Interviewer: The target is Streptomyces avermitilis orotate phosphoribosyltransferase: MDDVRGALLQQIKDKAVVHGKVTLSSGLEADYYVDLRRITLDGEAAPLVGQVLLDLTADLDFDAVGGLTMGADPVAAAMLHAAAARGRRLDAFVVRKAAKAHGLQRRVEGPEIKGRRVLVVEDTSTTGGSPLTAVEAVREAGAEVVGVATIVDRATGAAEKIEAGAGVPYRFAYDKDELGLD

The starting antibody Fv is: VH: EVQLVESGGGLVQPGRSLRLSCTASGFTLIFQDISWVRQAPGKGLEWVAEIEGYFRFYHTEYAESVKGRFTISRDDSKSIVYLQMNSLRTEDTALYYCTRFPGEEVGIFPPGDLGKSVWGKGTTVTVSS VL: DIQMTQSPSSVSASVGDRVTITCRASQSIVDWLNWYQQKPGKAPKLLIYAADKLQSGVPSRFSGSGSGTDFTLTISSLQPEDFASYFCQQDIFAPYTFGGGTKVEME

Backbone model:
Amino acid sequence: MDDVRGALLQQIKDKAVVHGKVTLSSGLEADYYVDLRRITLDGEAAPLVGQVLLDLTADLDFDAVGGLTMGADPVAAAMLHAAAARGRRLDAFVVRKAAKAHGLQRRVEGPEIKGRRVLVVEDTSTTGGSPLTAVEAVREAGAEVVGVATIVDRATGAAEKIEAGAGVPYRFAYDKDELGLD
Amino acid sequence: EVQLVESGGGLVQPGRSLRLSCTASGFTLIFQDISWVRQAPGKGLEWVAEIEGYFRFYHTEYAESVKGRFTISRDDSKSIVYLQMNSLRTEDTALYYCTRFPGEEVGIFPPGDLGKSVWGKGTTVTVSS
Amino acid sequence: DIQMTQSPSSVSASVGDRVTITCRASQSIVDWLNWYQQKPGKAPKLLIYAADKLQSGVPSRFSGSGSGTDFTLTISSLQPEDFASYFCQQDIFAPYTFGGGTKVEME
């Protein structure tokens, strides 16, 4: 458990931090950015993501996992595969970004989630908006959301907004300080 | 300074094509979601299309009124977003803005400014026979 | 598509008045609601994002409130530069729809 979490943390530090000049939309400059796709789509790290997030949410009761496409999709898939390796059935679903004419229920792809207990995931969130968008769509589809989980919390107020807006626990595997980033 | 500058507008006949450009300066475009919004004379604002940045996988979306006729694209090496407008109609006549909406940043950066919105001055498209 | 119903379509007011503009979404947009000001011949200017967050450099007489489907922009004491059109906009789901606008005019 600690070995897996420590291994994934090292993978994030080694692979997800991309150095180089970035000018933000404010005009402020940064010397790096973090790209969690370099972890969630990495053949070595992605299985660790699945294991870490399953452990992080072990006290929550859910049989499906998913979130807003496309950041959530590799995370949900990693959890599905890690669950299968443990002999547990866990389905994944996808929430699309575009609204349909018949409301949010048509935004969920994959196995049926109506009447099920589900976990909403993302790789990260700054404001909580993407996870809350997924929560809204999943509830419109008739599922019960039991929690929200992310790989990295950016310490930008997302936790408070997610918990207030969704009324469920918010979990994260790593915070900004553990990554050693400003 | 942070800017978006539109160009490529003009007078065209119905059924013709036009390509608008949105040139970004003062910031790194590849990470930003950019939309086109239009405003017909004396009317309100209508969202037309969006192309998302690197962290949102370059996903594109279109208003139903332009789907199948307009294509949004980006060339981040040149810091330009394009709107290719085919099969133009008189109801496409408007001032076309490119803009960055305030929204959630994905990925992890050092502290930046949330809620920043950038608008160009617009480029006029007139579709008239 | 999420319809954004904005009211009133216009209001006549004097300097110093309190002005309230409302915006209703046809389905929940959580707090993904922006307010813009637009003067003739100019691009829209962001005032409020995330329903109640004041954009940097915007005077504190502007405030936003609401969540879910019902939202309000308030100008606590109208100033001469505030005569303009105001638009709400949701940016949770494409198409990112705008309200019809509210023109605030000098009485």

Designer: Every structure and binding effect we discuss is computed rather than measured.

Interviewer: Numbering each chain sequentially, with H: for heavy, L: for light and target residues unprefixed, take H:I108→E. This CDR-H3 isoleucine only grazes Y33, V34 and R154. Is the variant predicted to bind less or more avidly than the start?

Designer: Less avidly, so the start remains the working design. The glutamate just brushes L24 and R154, forming no salt bridge. It probably pays for shedding water without finding a firm partner for its charge.

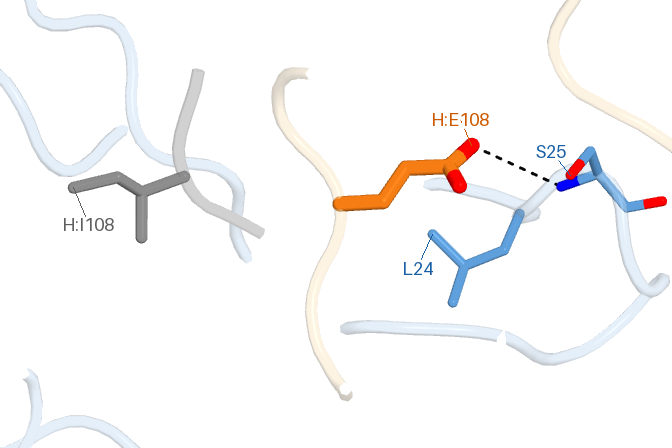
H:I108→E near L24 and S25, with the old binder overlaid on the new pose, the old side chain gray, the new one orange and target residues blue. In every panel, a dashed line is a polar contact in that particular model; the text counts only contacts that most of the models share.

Interviewer: L:F93, in CDR-L3, rests against R107 and T133. What happens to binding with L:F93→W?

Designer: It is predicted to improve, and this becomes the working design. Tryptophan keeps those contacts and reaches K97 and A98, while H:F109 picks up V22. The larger ring plausibly covers more surface, including the hydrocarbon stretch of the lysine.

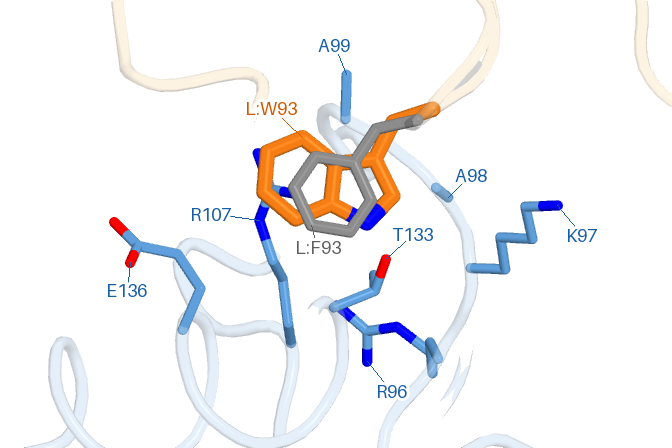
L:F93→W among target residues K97, A98, R107 and T133.

Interviewer: H:T28, in CDR-H1, hydrogen-bonds to the backbone of T23 through both its own backbone and its hydroxyl. Is H:T28→Y harmful or helpful to the complex?

Designer: Very harmful in the prediction, so threonine stays. The variant cannot be placed reliably on the target, leaving its contacts unknown. My inference is that a bulky ring cannot fit where a short hydroxyl side chain lets the backbones pair.

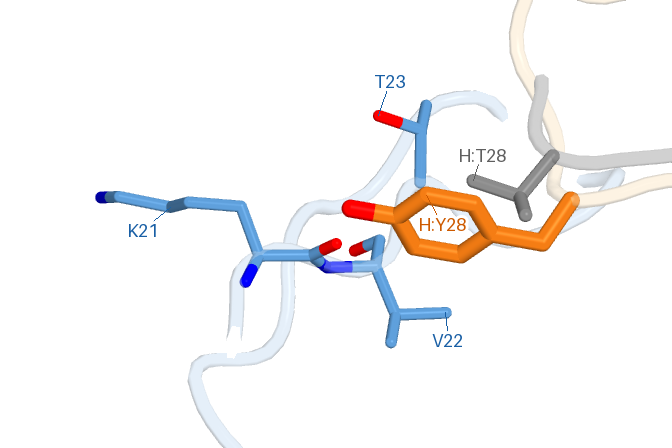
H:T28→Y beside K21, V22 and T23, with the variant overlaid on the earlier pose.

Interviewer: H:D113, in CDR-H3, lies against L24 and S25 and hydrogen-bonds to the backbones and side chains of S25 and S26. Does H:D113→A strengthen or weaken the complex?

Designer: It greatly weakens the modelled complex, and aspartate is retained. Alanine keeps only the L24 contact, and H:V2, H:F27 and H:F109 lose their packing on S25, T23 and V22, respectively. The carboxylate seems to anchor this serine loop, which a methyl group cannot do.

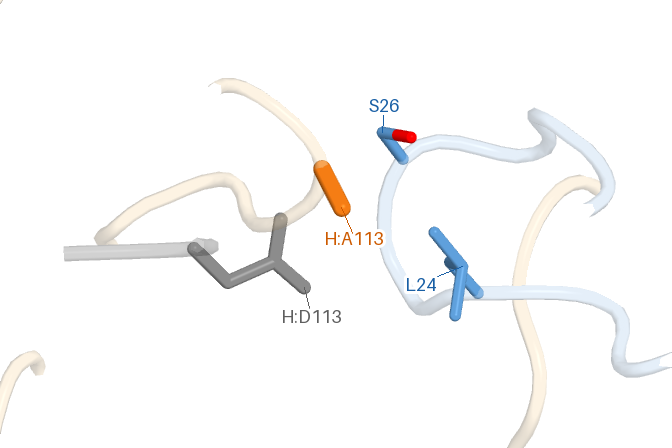
H:D113→A near L24 and S26, with the old binder overlaid on the new pose.

Interviewer: H:F57, in CDR-H2, leans on R37 and M70. Does the H:F57→I design bind less or more avidly than the working design?

Designer: About equally, by prediction, and it isn't carried forward. Isoleucine only skims the same residues, which suggests that close aromatic packing here adds little.

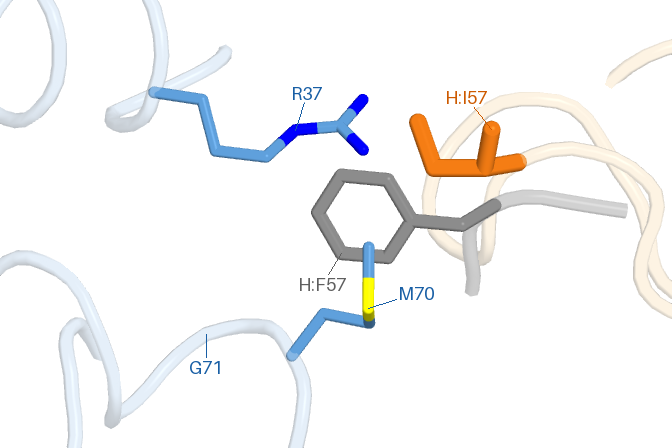
H:F57→I beside R37, M70 and G71.

Interviewer: H:P110 in CDR-H3 sits against A30 and Y32, and L:D31 in CDR-L1 forms a salt bridge with K161. What happens if we go with H:P110→Y/L:D31→Q?

Designer: Predicted binding gets weaker, so neither is kept. The pose shifts, with tyrosine meeting V22, L24 and Y33, and glutamine touching G129 and hydrogen-bonding to T127 and K161. H:G107 gains backbone hydrogen bonds, but H:Y54 loses its bonds to D35 and R37, and H:F31 leaves V22. Losing proline's rigidity or the salt bridge could be responsible; this design cannot separate them.

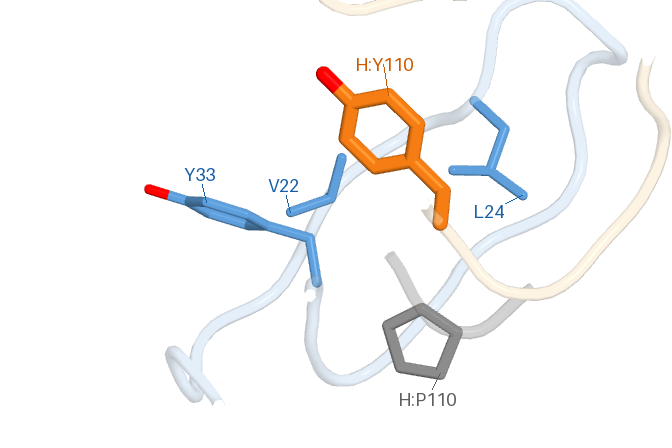
H:P110→Y near V22, L24 and Y33, with the old binder overlaid on the new pose.

Interviewer: H:K116 in CDR-H3 contacts S26, while L:A94 in CDR-L3 hardly reaches A98. Is H:K116→R/L:A94→Y harmful or helpful?

Designer: Helpful, as computed, and both join the working design. Arginine still rests on S26. Tyrosine lies along K97 and A98 and pairs its backbone with that of K97, while L:Y96 gains a hydrogen bond to the same lysine. The new contacts suggest a better grip on that loop, though neither substitution can take the credit alone.

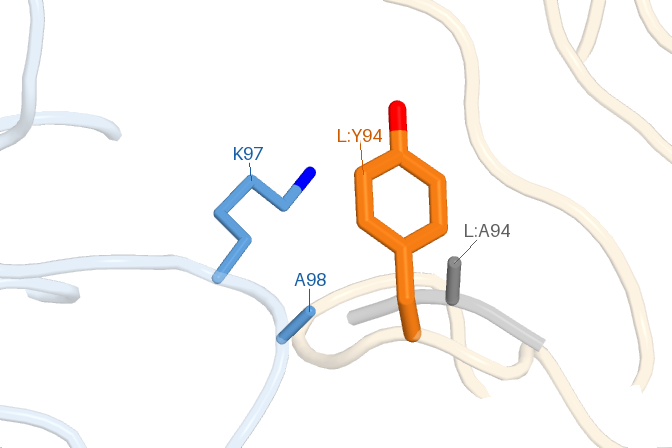
L:A94→Y beside K97 and A98.

Interviewer: Back at H:I108, the isoleucine now lightly touches Y33 and R154. Does H:I108→P strengthen or weaken the complex?

Designer: Neither appreciably, in the model, so isoleucine stays. Proline nestles against V22, L24 and Y33, yet the added packing brings no clear benefit. Given the glutamate result, this position may simply prefer something nonpolar.

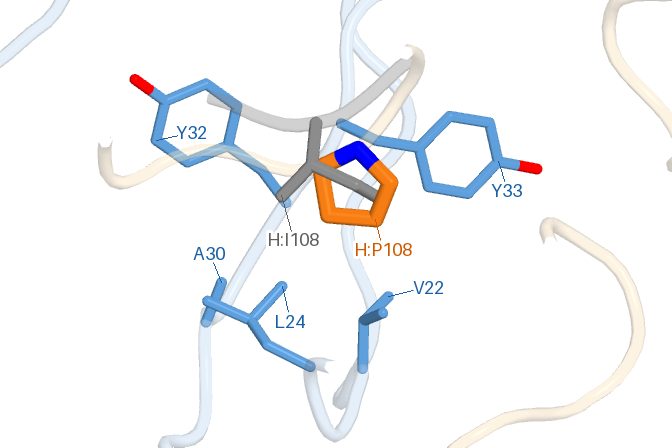
H:I108→P among V22, L24, A30, Y32 and Y33.

Interviewer: H:F57 still meets R37 and M70, and L:Y96 in CDR-L3 hydrogen-bonds to K97. Would H:F57→N/L:Y96→F bind less or more avidly?

Designer: Less avidly, the prediction says, and the working design stands. Asparagine retains only M70, and the new phenylalanine has no stable contact. H:Y54 loses its side-chain hold on R37, although H:E104 gains a hydrogen bond to S130. Removing the hydroxyl that engages K97 may matter, but so may putting a small polar group beside M70.

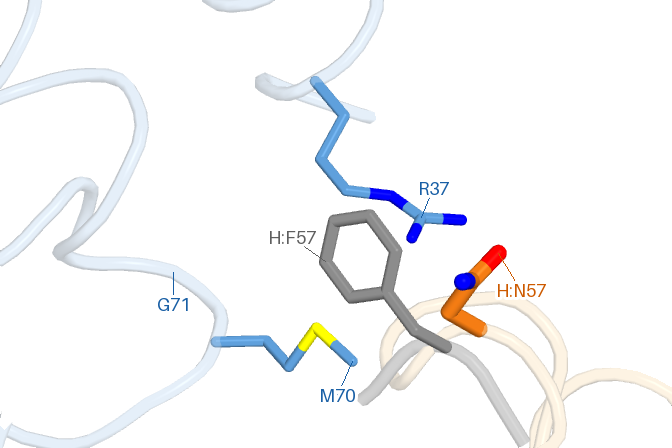
H:F57→N beside R37, M70 and G71.

Interviewer: L:Y94 covers K97 and A98 and shares a backbone hydrogen bond with K97. What happens with L:Y94→K?

Designer: Computed binding gets much weaker, so tyrosine remains. Lysine makes only glancing contact with K97, A98 and A99, and the backbone bond disappears. L:W93 also loses contact with E136, and the H:Y54 side chain with R37. A flexible positive side chain next to K97 is probably a poor replacement for a flat ring.

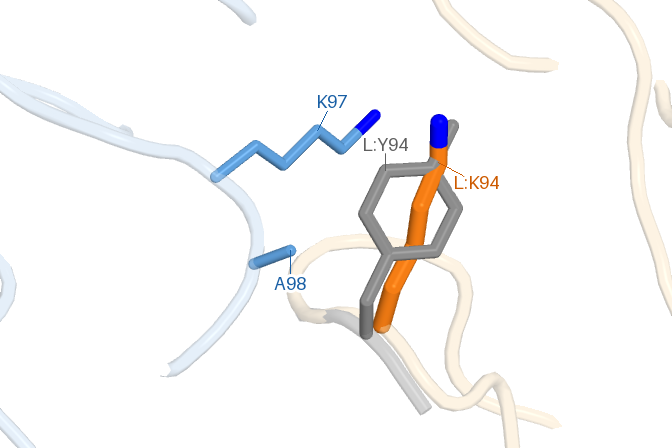
L:Y94→K beside K97 and A98.

Interviewer: H:Y54, in CDR-H2, presses against D35 and R37 and hydrogen-bonds to both, with its backbone also engaging R37. Is H:Y54→P harmful or helpful?

Designer: It is predicted to be very harmful, and is dropped. Proline makes no lasting contact. H:F55 gains a backbone bond to R37 but leaves D35, while H:F57 leaves R37 and H:R100 leaves S25. Besides removing the ring and hydroxyl, proline likely distorts the loop.

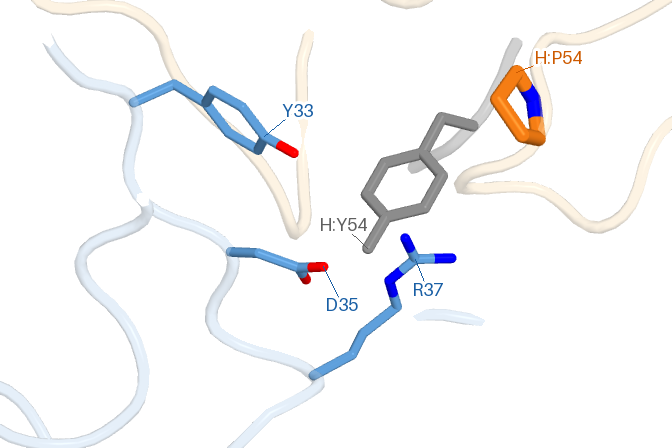
H:Y54→P near Y33, D35 and R37.

Interviewer: L:V30, in CDR-L1, touches E136 on a target helix. Does L:V30→L strengthen or weaken the complex?

Designer: It strengthens the modelled complex and enters the working design. Leucine keeps E136 and reaches L132, a helical turn away. That added hydrophobic contact apparently outweighs the loss of the H:Y54 side-chain hydrogen bond to R37.

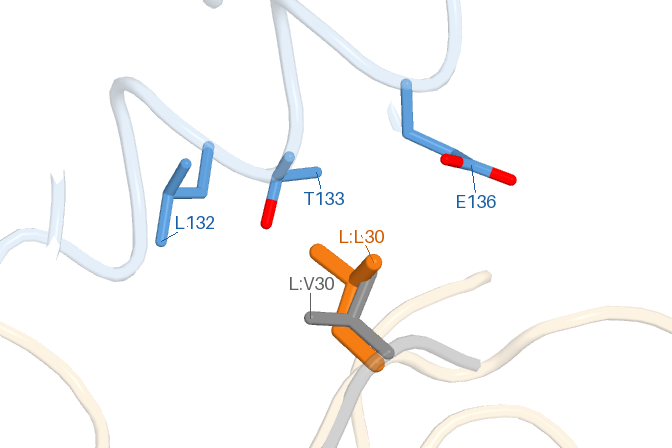
L:V30→L beside L132, T133 and E136.

Interviewer: H:L114, in CDR-H3, sits on T126 and T127. Does H:L114→Y bind less or more avidly?

Designer: Predicted binding is about equal, so leucine stays. Tyrosine only grazes those threonines, and H:D113 loses a hydrogen bond to S26. The contacts don't explain why this costs so little.

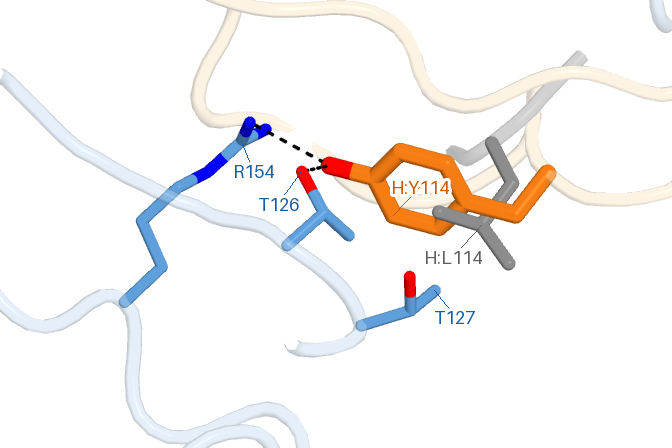
H:L114→Y near T126, T127 and R154.

Interviewer: H:P111, in the same loop, rests on L28. What happens with H:P111→Q?

Designer: Expected binding is roughly unchanged, and proline is kept. Glutamine still meets L28. H:T28 and H:E104 gain packing and H:P110 gains a backbone bond to R154, while H:D113 loses a bond to S26. These shifts may offset one another.

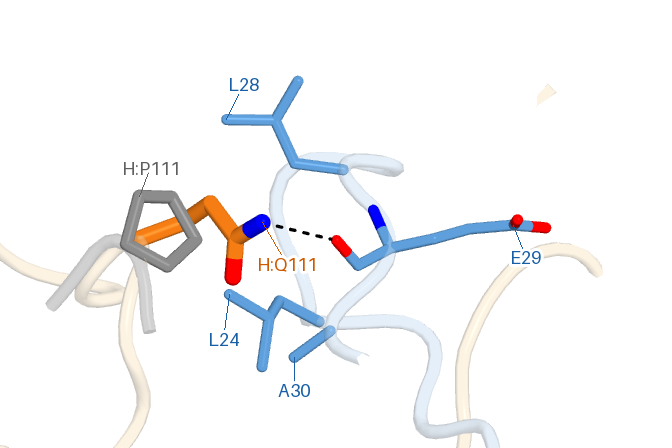
H:P111→Q near L24, L28, E29 and A30.

Interviewer: Which design comes out best overall?

Designer: The one carrying H:K116→R/L:V30→L/L:F93→W/L:A94→Y. It is predicted to bind far better than the start, with a confidently modelled interface. Its sequence is: VH: EVQLVESGGGLVQPGRSLRLSCTASGFTLIFQDISWVRQAPGKGLEWVAEIEGYFRFYHTEYAESVKGRFTISRDDSKSIVYLQMNSLRTEDTALYYCTRFPGEEVGIFPPGDLGRSVWGKGTTVTVSS VL: DIQMTQSPSSVSASVGDRVTITCRASQSILDWLNWYQQKPGKAPKLLIYAADKLQSGVPSRFSGSGSGTDFTLTISSLQPEDFASYFCQQDIWYPYTFGGGTKVEME

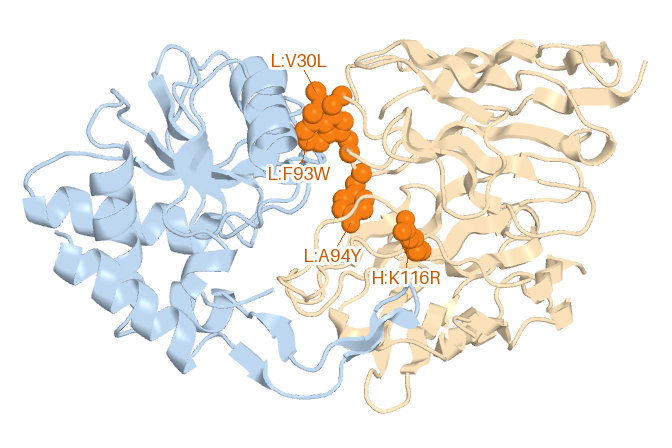
The whole final complex, with the target pale blue, the binder pale orange and side chains that differ from the start as orange spheres.

Interviewer: What does this target want from a binder?

Designer: The predictions favor preserving the heavy chain's hydrogen-bonding anchors: a small threonine at H:28 against the T23 backbone, aspartate at H:113 for the S25–S26 loop, and tyrosine at H:54 for D35 and R37. On the light chain they favor broader packing, with tryptophan at L:93 and tyrosine at L:94 around K97, and leucine at L:30 against L132 and E136.

Arginine at H:116, proline at H:110, aspartate at L:31 and tyrosine at L:96 are reasonable to keep, though their evidence comes only from paired substitutions. H:57 tolerates isoleucine, H:108 proline, H:111 glutamine and H:114 tyrosine, all without clear predicted gain. The models argue against negative charge at H:108, positive charge at L:94, a bulky ring at H:28, proline at H:54 and stripping the carboxylate from H:113.